A tryptophan sits on a helix near the C-terminus of the DUF2316 family protein from Gleimia hominis, with a methionine on one side and a phenylalanine on the other. This protein, or possibly one domain of it, is our target, and the binder is a nanobody. Every structure here is a model, and computation alone decides whether a mutation strengthens binding, weakens it or leaves it alone.

Target: MSINAKQCDATAHELQNLCNKLTVSPAWIATKLGYANEQYLHEVLAIAPSVNPAEVWRVRDFLCAVAAKEGVRVPAFSVLKSSMRSTAKMWFGNWEVPAVD

Starting nanobody: QVQLVETGGGLVQAGGSLRLSCAASGSTFSSYNMGWFRQAPGKEREFVATIDHSGSLTYYADSVKGRFTISRDNGKNMVYLQMHSLKPEDTAIYYCAANRYFFFGGSPGDVYWGQGTQVTVSS

Predicted complex (target, then binder):
């Protein structure tokens, strides 16, 4: 398994675990992110081959913002570390995280 | 540890095509993810396309989807950007870049950059 495949597997696991800890529904999350349906959210969380890496970062940042509002502890991400966000924006382009109301 | 040299830039009319090449020197080229970036005068450098070390995963900026294709040849240590349907807005210096992490480049010192090649698209 390549380094990239191991990183994708670990990231998908970490994101799904965070999403499962939140009280908001996947439908609500998908709506806030502007997705047409929950299926696309699930594809992003699983890092399906067609998903833009910037969208993975965008979901990660949004889930962290929701977690902060809910008082849920965010686990340490092994790949999508906050110290790497500037480099990721350079590689993949900027992304915008919606407000958590 | 990786040196990158871009070629293939030039002057082309709108609607035309160009193919950029990036030659890499280094014994571990096949372990690097590659990208193309561009910088227009007075603007920040922006992402164009990336390809993973195996060549199986590619991503594009929305502004170039359907018009540009990134590819690589690990046997020749080459990365390419095939550009079609060029617009004046594509005018920029195009840079090849290499890094070891697909989702991000690691620390800034882990990203290697070429010197760039000028692409100019006239109306």
């Amino acid at each position: 398994m390549s380094i990239n495949a191991k990183q994708c597997d670990a990231t998908a696991h970490e994101l799904q675990n965070l999403c499962n800890k939140l009280t908001v529904s996947p439908a609500w999350i998908a709506t806030k992110l502007g997705y047409a349906n929950e299926q696309y959210l699930h594809e992003v969380l699983a890092i399906a081959p067609s998903v833009n890496p910037a969208e993975v970062w965008r979901v990660r940042d949004f889930l962290c913002a929701v977690a902060a509002k809910e008082g849920v502890r965010v686990p340490a991400f092994s790949v999508l570390k906050s110290s790497m966000r500037s480099t990721a924006k350079m590689w993949f382009g900027n992304w915008e995280v919606p407000a958590v109301d | 540890q990786v040196q990158l040299v871009e070629t293939g830039g030039g002057l082309v009319q709108a609607g035309g095509s160009l193919r950029l090449s990036c030659a890499a020197s280094g014994s571990t080229f096949s372990s690097y993810n590659m990208g193309w970036f561009r910088q227009a005068p007075g603007k920040e450098r922006e992402f164009v396309a990336t390809i993973d070390h195996s060549g199986s995963l590619t991503y594009y900026a929305d502004s170039v989807k359907g018009r540009f294709t990134i590819s690589r040849d690990n046997g020749k240590n080459m990365v390419y950007l095939q550009m079609h349907s060029l617009k004046p807005e594509d005018t920029a210096i195009y840079y090849c870049a290499a890094n070891r992490y697909f989702f991000f480049g690691g620390s800034p010192g882990d990203v290697y950059w070429g010197q760039g090649t000028q692409v100019t698209v006239s109306s």

Both chains are numbered sequentially, with no antibody numbering scheme. That tryptophan is the target's W91, and at the outset it meets the nanobody's F37, F47, T50 and N99. Nearby, Y59 in CDR2 lies against target V51, N52 and P53, while F104 in CDR3 rests on target W57 and L80. Each mutant is compared with the parent sequence, meaning the best design so far.

N33->D + V111->I is a better predicted binder than the starting nanobody. In CDR3, V111 only grazes target W91, whereas isoleucine, one carbon larger, packs against both M90 and W91. In CDR1, N33 donates or accepts a hydrogen bond with target N4, but D33 merely brushes N4 and W91. The nanobody's H53 picks up a hydrogen bond to N4, and framework residues F37 and F47 gain target M90 and G93. Fuller hydrophobic packing is a plausible cause, though neither mutation can be credited alone. Both enter the parent sequence.

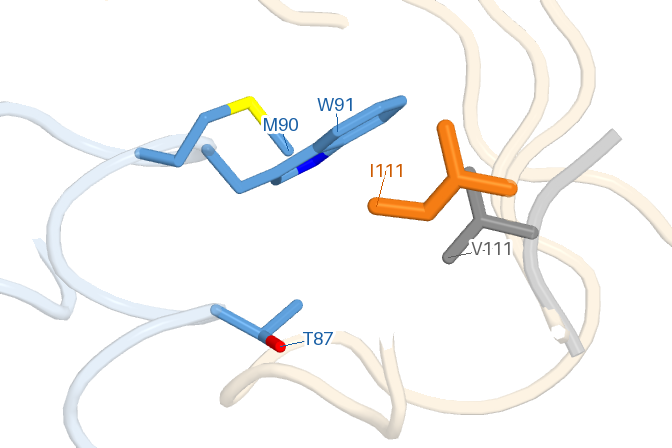
V111->I beside target T87, M90 and W91, with the old side chain in gray, the new one in orange and the target's residues in blue. Throughout, dashed lines are the polar contacts of just the one model drawn; the text goes by what most predictions agree on, which may be fewer bonds.

With T50->V in CDR2, computed binding goes up. Threonine already lies against target W91, and valine keeps that contact while adding F92. The two side chains have nearly the same shape, but valine has a methyl where threonine has a hydroxyl, which probably suits a spot next to two aromatic rings. V50 is carried forward.

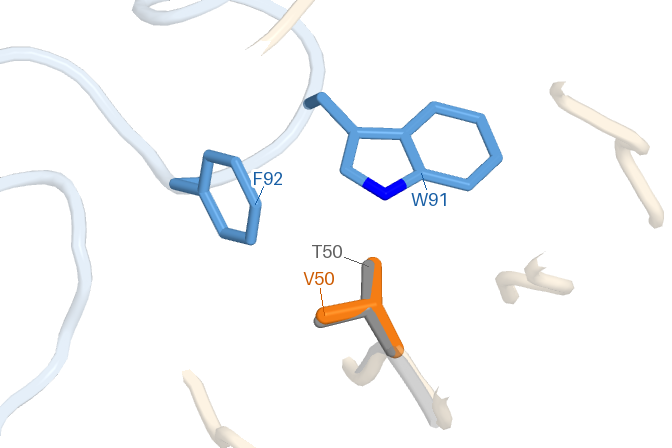
T50->V with target W91 and F92.

A97->F + S107->Y, both in CDR3, brings a large predicted loss. In the parent sequence, the small A97 sits against target W91, and S107 skims M84 and T87. The mutant cannot be placed on the target with any confidence, so it has no contacts to inspect. Two new rings may simply need more room than there is, but either one could be responsible.

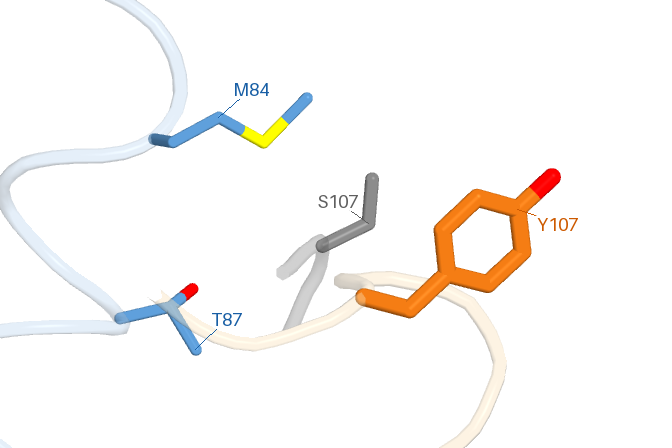
S107->Y near target M84 and T87, with the mutant laid onto the earlier design's pose.

F103->Y in CDR3 is predicted to boost binding. Tyrosine preserves phenylalanine's packing against target N4, C8 and P53, and the residue's backbone now forms a hydrogen bond to Q7. Elsewhere, the nanobody's Y59 gains a hydrogen bond to the backbone of target P49. Neither new bond uses the added hydroxyl, so the benefit may come from a small shift in how the loops sit. Y103 joins the parent sequence.

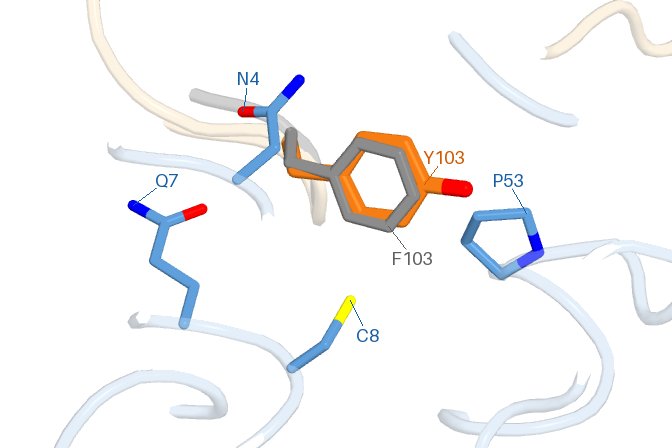
F103->Y among target N4, Q7, C8 and P53.

G35->T makes the nanobody far less likely to bind, by the model. G35, in CDR1, is in faint contact with target W91, and with threonine there the complex has no reliable arrangement. Having no side chain, glycine probably leaves space that the tryptophan needs and a branched residue would fill.

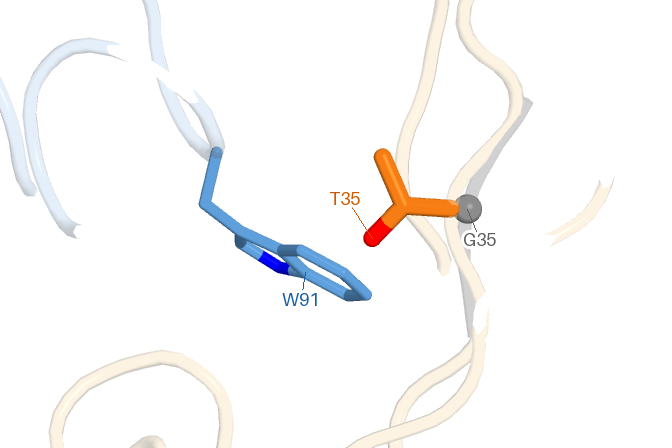
G35->T next to target W91, with the mutant superimposed on the earlier design's pose.

Computed binding goes down with Y103->I. Of the tyrosine's packing partners, only target N4 remains: C8 and P53 are lost, as is the backbone hydrogen bond to Q7. In CDR2, L57 and Y59 both let go of target P49. Isoleucine is hydrophobic but apparently cannot span this surface as a flat ring does, so the tyrosine stays.

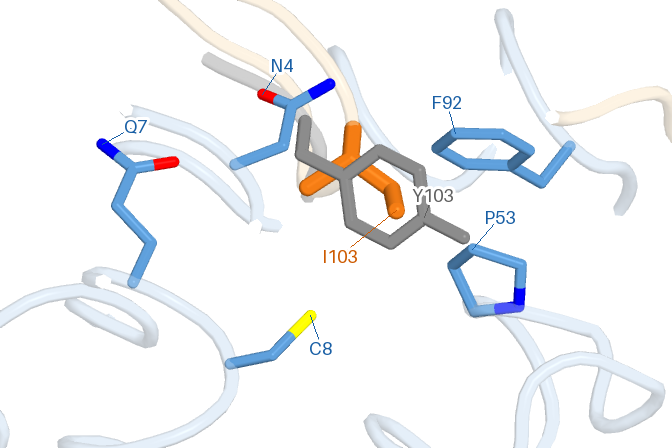
Y103->I with target N4, Q7, C8, P53 and F92.

Y59->N is a much poorer predicted binder. The CDR2 tyrosine hydrogen-bonds to the backbone of target P49 while lying across V51, N52, P53 and F92. With asparagine, no dependable binding pose emerges. An amide can make hydrogen bonds too, but it likely lacks the reach and the broad face to do both jobs.

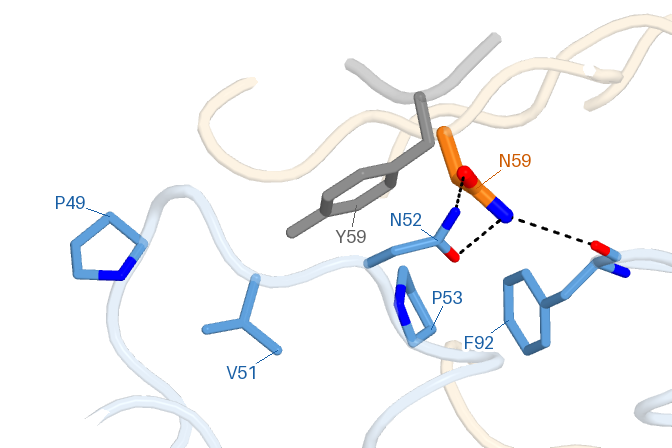
Y59->N alongside target P49, V51, N52, P53 and F92.

H53->R, also in CDR2, gives a predicted gain. In the current parent sequence, the histidine has only glancing contact with target S2 and N4, and arginine is just as tentative with I3 and N4. These contacts do not explain the improvement, and no new salt bridge or hydrogen bond is evident. R53 is kept.

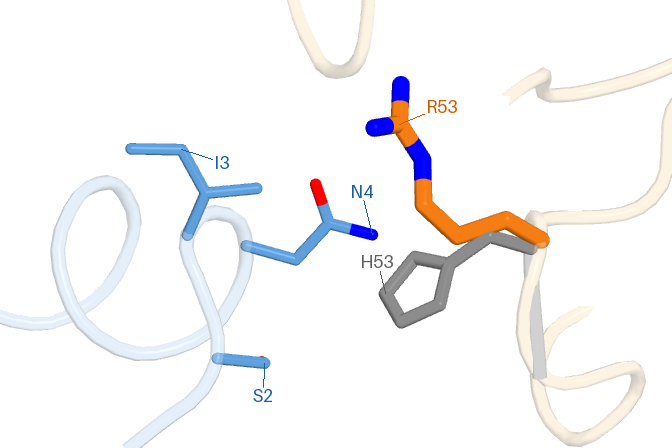
H53->R near target S2, I3 and N4.

F102->Y in CDR3 is predicted to diminish binding. Phenylalanine lightly touches target I3 and Q7, while tyrosine packs against V79 instead. A firmer contact thus comes with a poorer result. The hydroxyl may favor a less useful position for the ring, but the contacts leave the cause open, and F102 is retained.

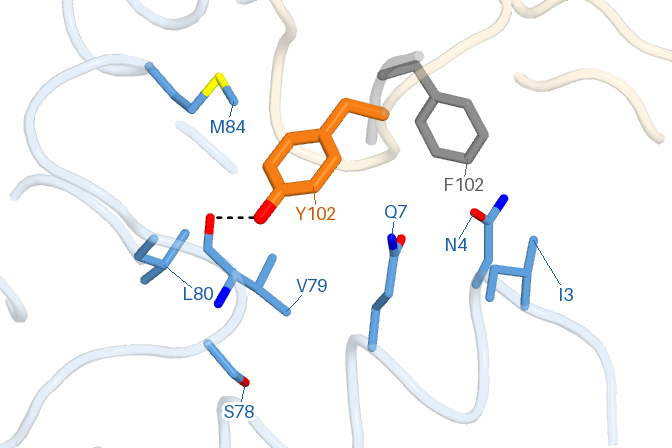
F102->Y with target I3, N4, Q7, V79 and L80 among the surrounding residues.

After D52->N in CDR2, computed binding falls sharply. Neither side chain makes a lasting contact with the target, yet the neighbors suffer: the nanobody's L57 loses target P49, and Y59 loses both its hydrogen bond to P49 and its packing on V51. This suggests that the aspartate helps hold CDR2 in shape, in a way that a neutral amide of the same size cannot.

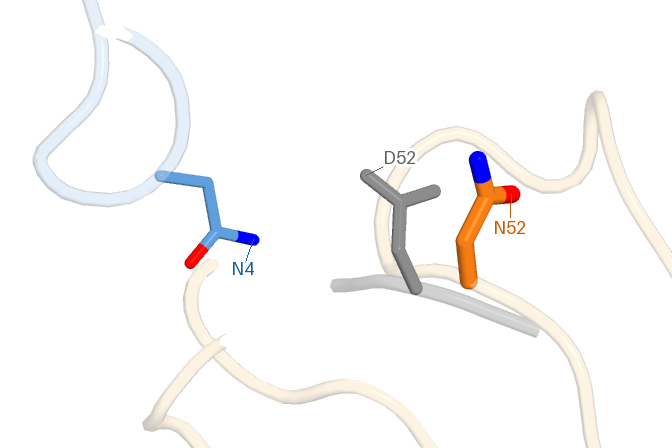
D52->N in the vicinity of target N4.

D33->N + A98->T is much less likely to bind, according to the model. Position 33 in CDR1, back to its starting residue, still grazes target N4 and W91, and position 98 in CDR3 still grazes W91. The visible losses are elsewhere, as F37 comes away from target M90 and F104 from V56. A bulkier residue at 98 might nudge CDR3, or the charge at 33 might matter, but this pair cannot tell us which.

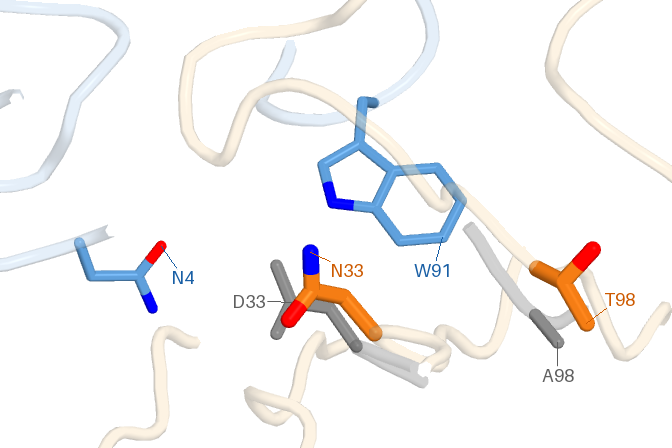
D33->N + A98->T with target N4 and W91.

G105->R in CDR3 yields a poorer predicted binder. The glycine lies just within reach of target M84, A88 and F92, while arginine finds no stable partner. Although I111 picks up target M90, both Y103 and F104 lose C8, and F104 gives up a backbone hydrogen bond to target W57. Glycine's small size or flexible backbone probably helps the two preceding rings settle into place.

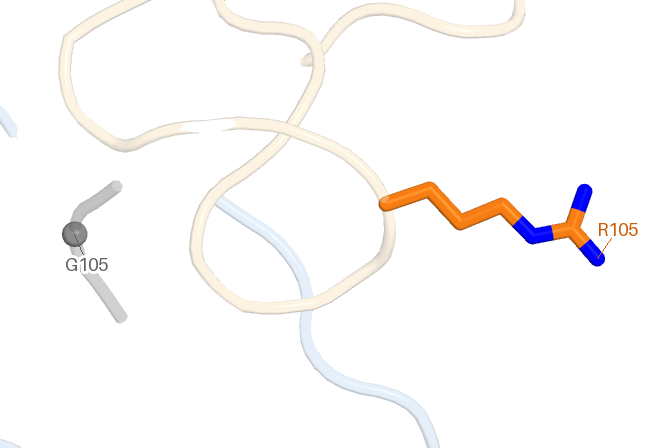
G105->R, with the old binder laid onto the new pose and no target residue close enough to be drawn.

Y59->K carries a steep predicted loss. Lysine still packs against target N52 and P53, but it misses V51, F92 and the hydrogen bond to the P49 backbone. The framework loosens too, with F37 losing target M90 and F47 losing G93. Taken with the asparagine mutant, this suggests that neither a short polar group nor a long flexible chain can replace the rigid, hydroxyl-tipped ring.

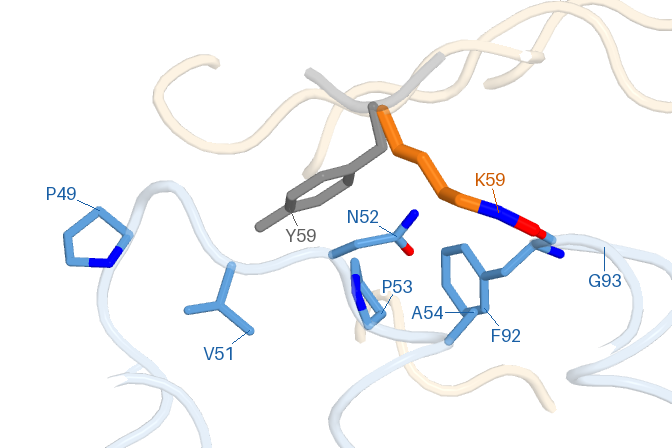
Y59->K with target P49, V51, N52, P53, F92 and G93.

F104->S is predicted to diminish binding severely. In the parent sequence, this CDR3 phenylalanine nestles among target Q7, C8, I47, P53, V56, V79 and L80, and its backbone hydrogen-bonds to target W57. Serine manages only a light touch on V79. The ring appears to fill a mostly hydrophobic pocket that a small polar side chain cannot.

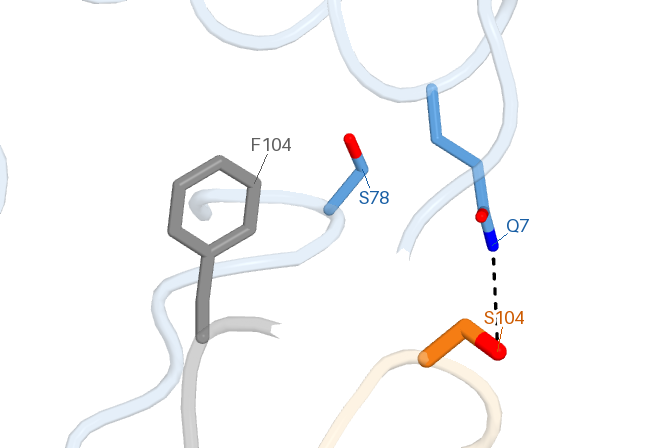
F104->S near target Q7 and S78, with the old binder superimposed on the new pose.

For V50->T + Y103->R, computed binding drops a long way. Threonine at 50 keeps target W91 but loses F92, reversing the earlier change. Arginine at 103 trades the tyrosine's packing on target N4, C8 and P53 for scattered, weak contacts with C8, I47, A48, V51, P53 and F92. Threonine has already fared worse than valine, and a charged group seems ill suited to these largely nonpolar neighbors, so both may contribute.

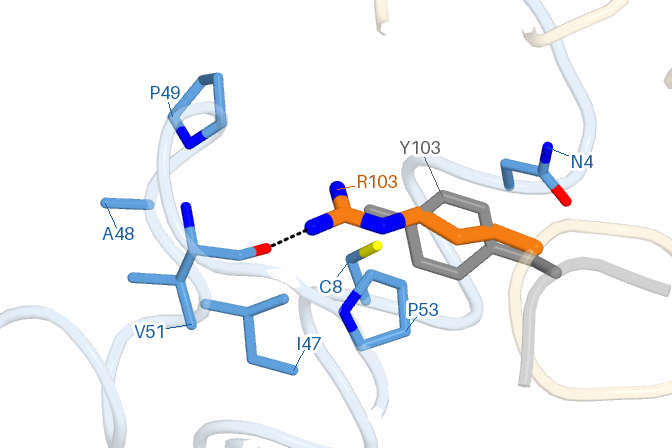
Y103->R amid target N4, C8, I47, A48, V51 and P53.

L57->D + N99->I makes a far poorer predicted binder. In the parent sequence, L57 in CDR2 rests on target P49 and N99 in CDR3 on W91, but the mutant has no trustworthy placement. Aspartate puts a charge where leucine met a proline ring, and the branched isoleucine could crowd the tryptophan. Their separate effects are unknown.

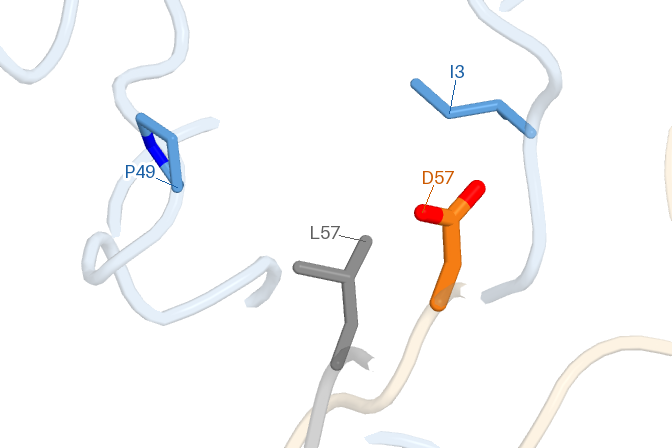
L57->D beside target I3 and P49.

F102->R is predicted to weaken binding greatly. Arginine packs against target I3, which phenylalanine only brushes along with Q7, while the nanobody's Y59 loses target V51. As with tyrosine, a more polar residue makes closer contact here and fares worse. Phenylalanine may help organize CDR3, though the contacts alone do not account for so large a drop.

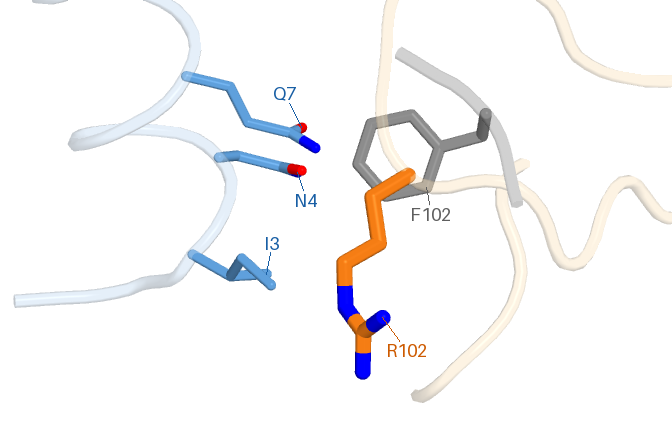
F102->R with target I3, N4 and Q7.

D33->S in CDR1 is less likely to bind, by the model. Aspartate skims target N4 and W91, and serine skims only W91. That is little to go on, but this single mutation does show a predicted preference for aspartate over serine, perhaps for its charge or its extra reach. D33 stays.

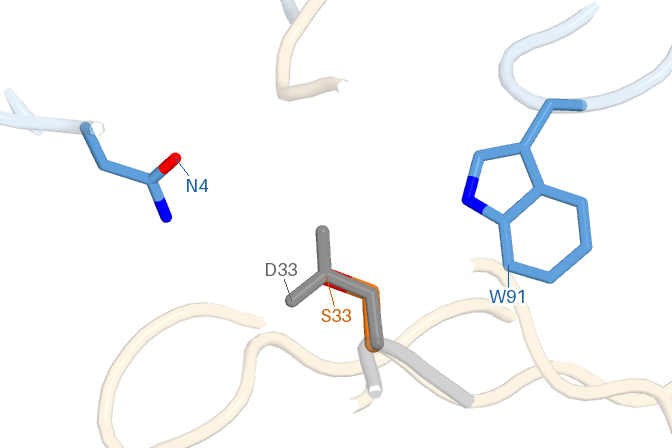
D33->S near target N4 and W91.

The best design overall is the parent sequence as it has stood since H53->R, carrying N33->D + T50->V + H53->R + F103->Y + V111->I. It is a far better predicted binder than the starting nanobody, and its interface is modelled with confidence.

Final nanobody: QVQLVETGGGLVQAGGSLRLSCAASGSTFSSYDMGWFRQAPGKEREFVAVIDRSGSLTYYADSVKGRFTISRDNGKNMVYLQMHSLKPEDTAIYYCAANRYFYFGGSPGDIYWGQGTQVTVSS

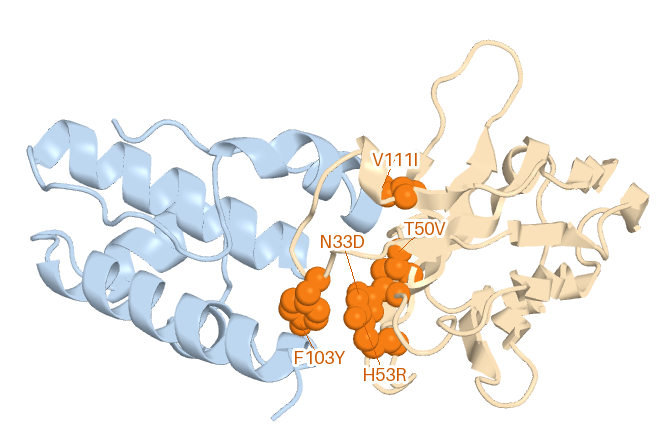
The whole final complex, with the target in pale blue, the nanobody in pale orange and the side chains that differ from the start as orange spheres.

For this target, the predictions favor a snug, mostly hydrophobic surface around W91 and its neighbors M90 and F92. The nanobody supplies it with F37, F47, V50, A97, N99, I111 and W113. Valine is preferred to threonine at 50, while G35, and possibly A97 and A98, are best left small.

They also favor three aromatic side chains on the binder. F104 fills the pocket lined by target I47, V56, V79 and L80. Position 103 needs a ring across target N4, C8 and P53, preferably tyrosine. Y59 covers target V51 through P53 and F92, and hydrogen-bonds to the backbone of P49, where L57 also packs.

Finally, the models favor keeping several binder residues that hardly touch the target: D33, D52, R53, F102 and G105. What they discourage is bulk next to W91, small or charged replacements for the aromatic rings, and changes that disturb how CDR2 and CDR3 sit, even when the substitution looks conservative.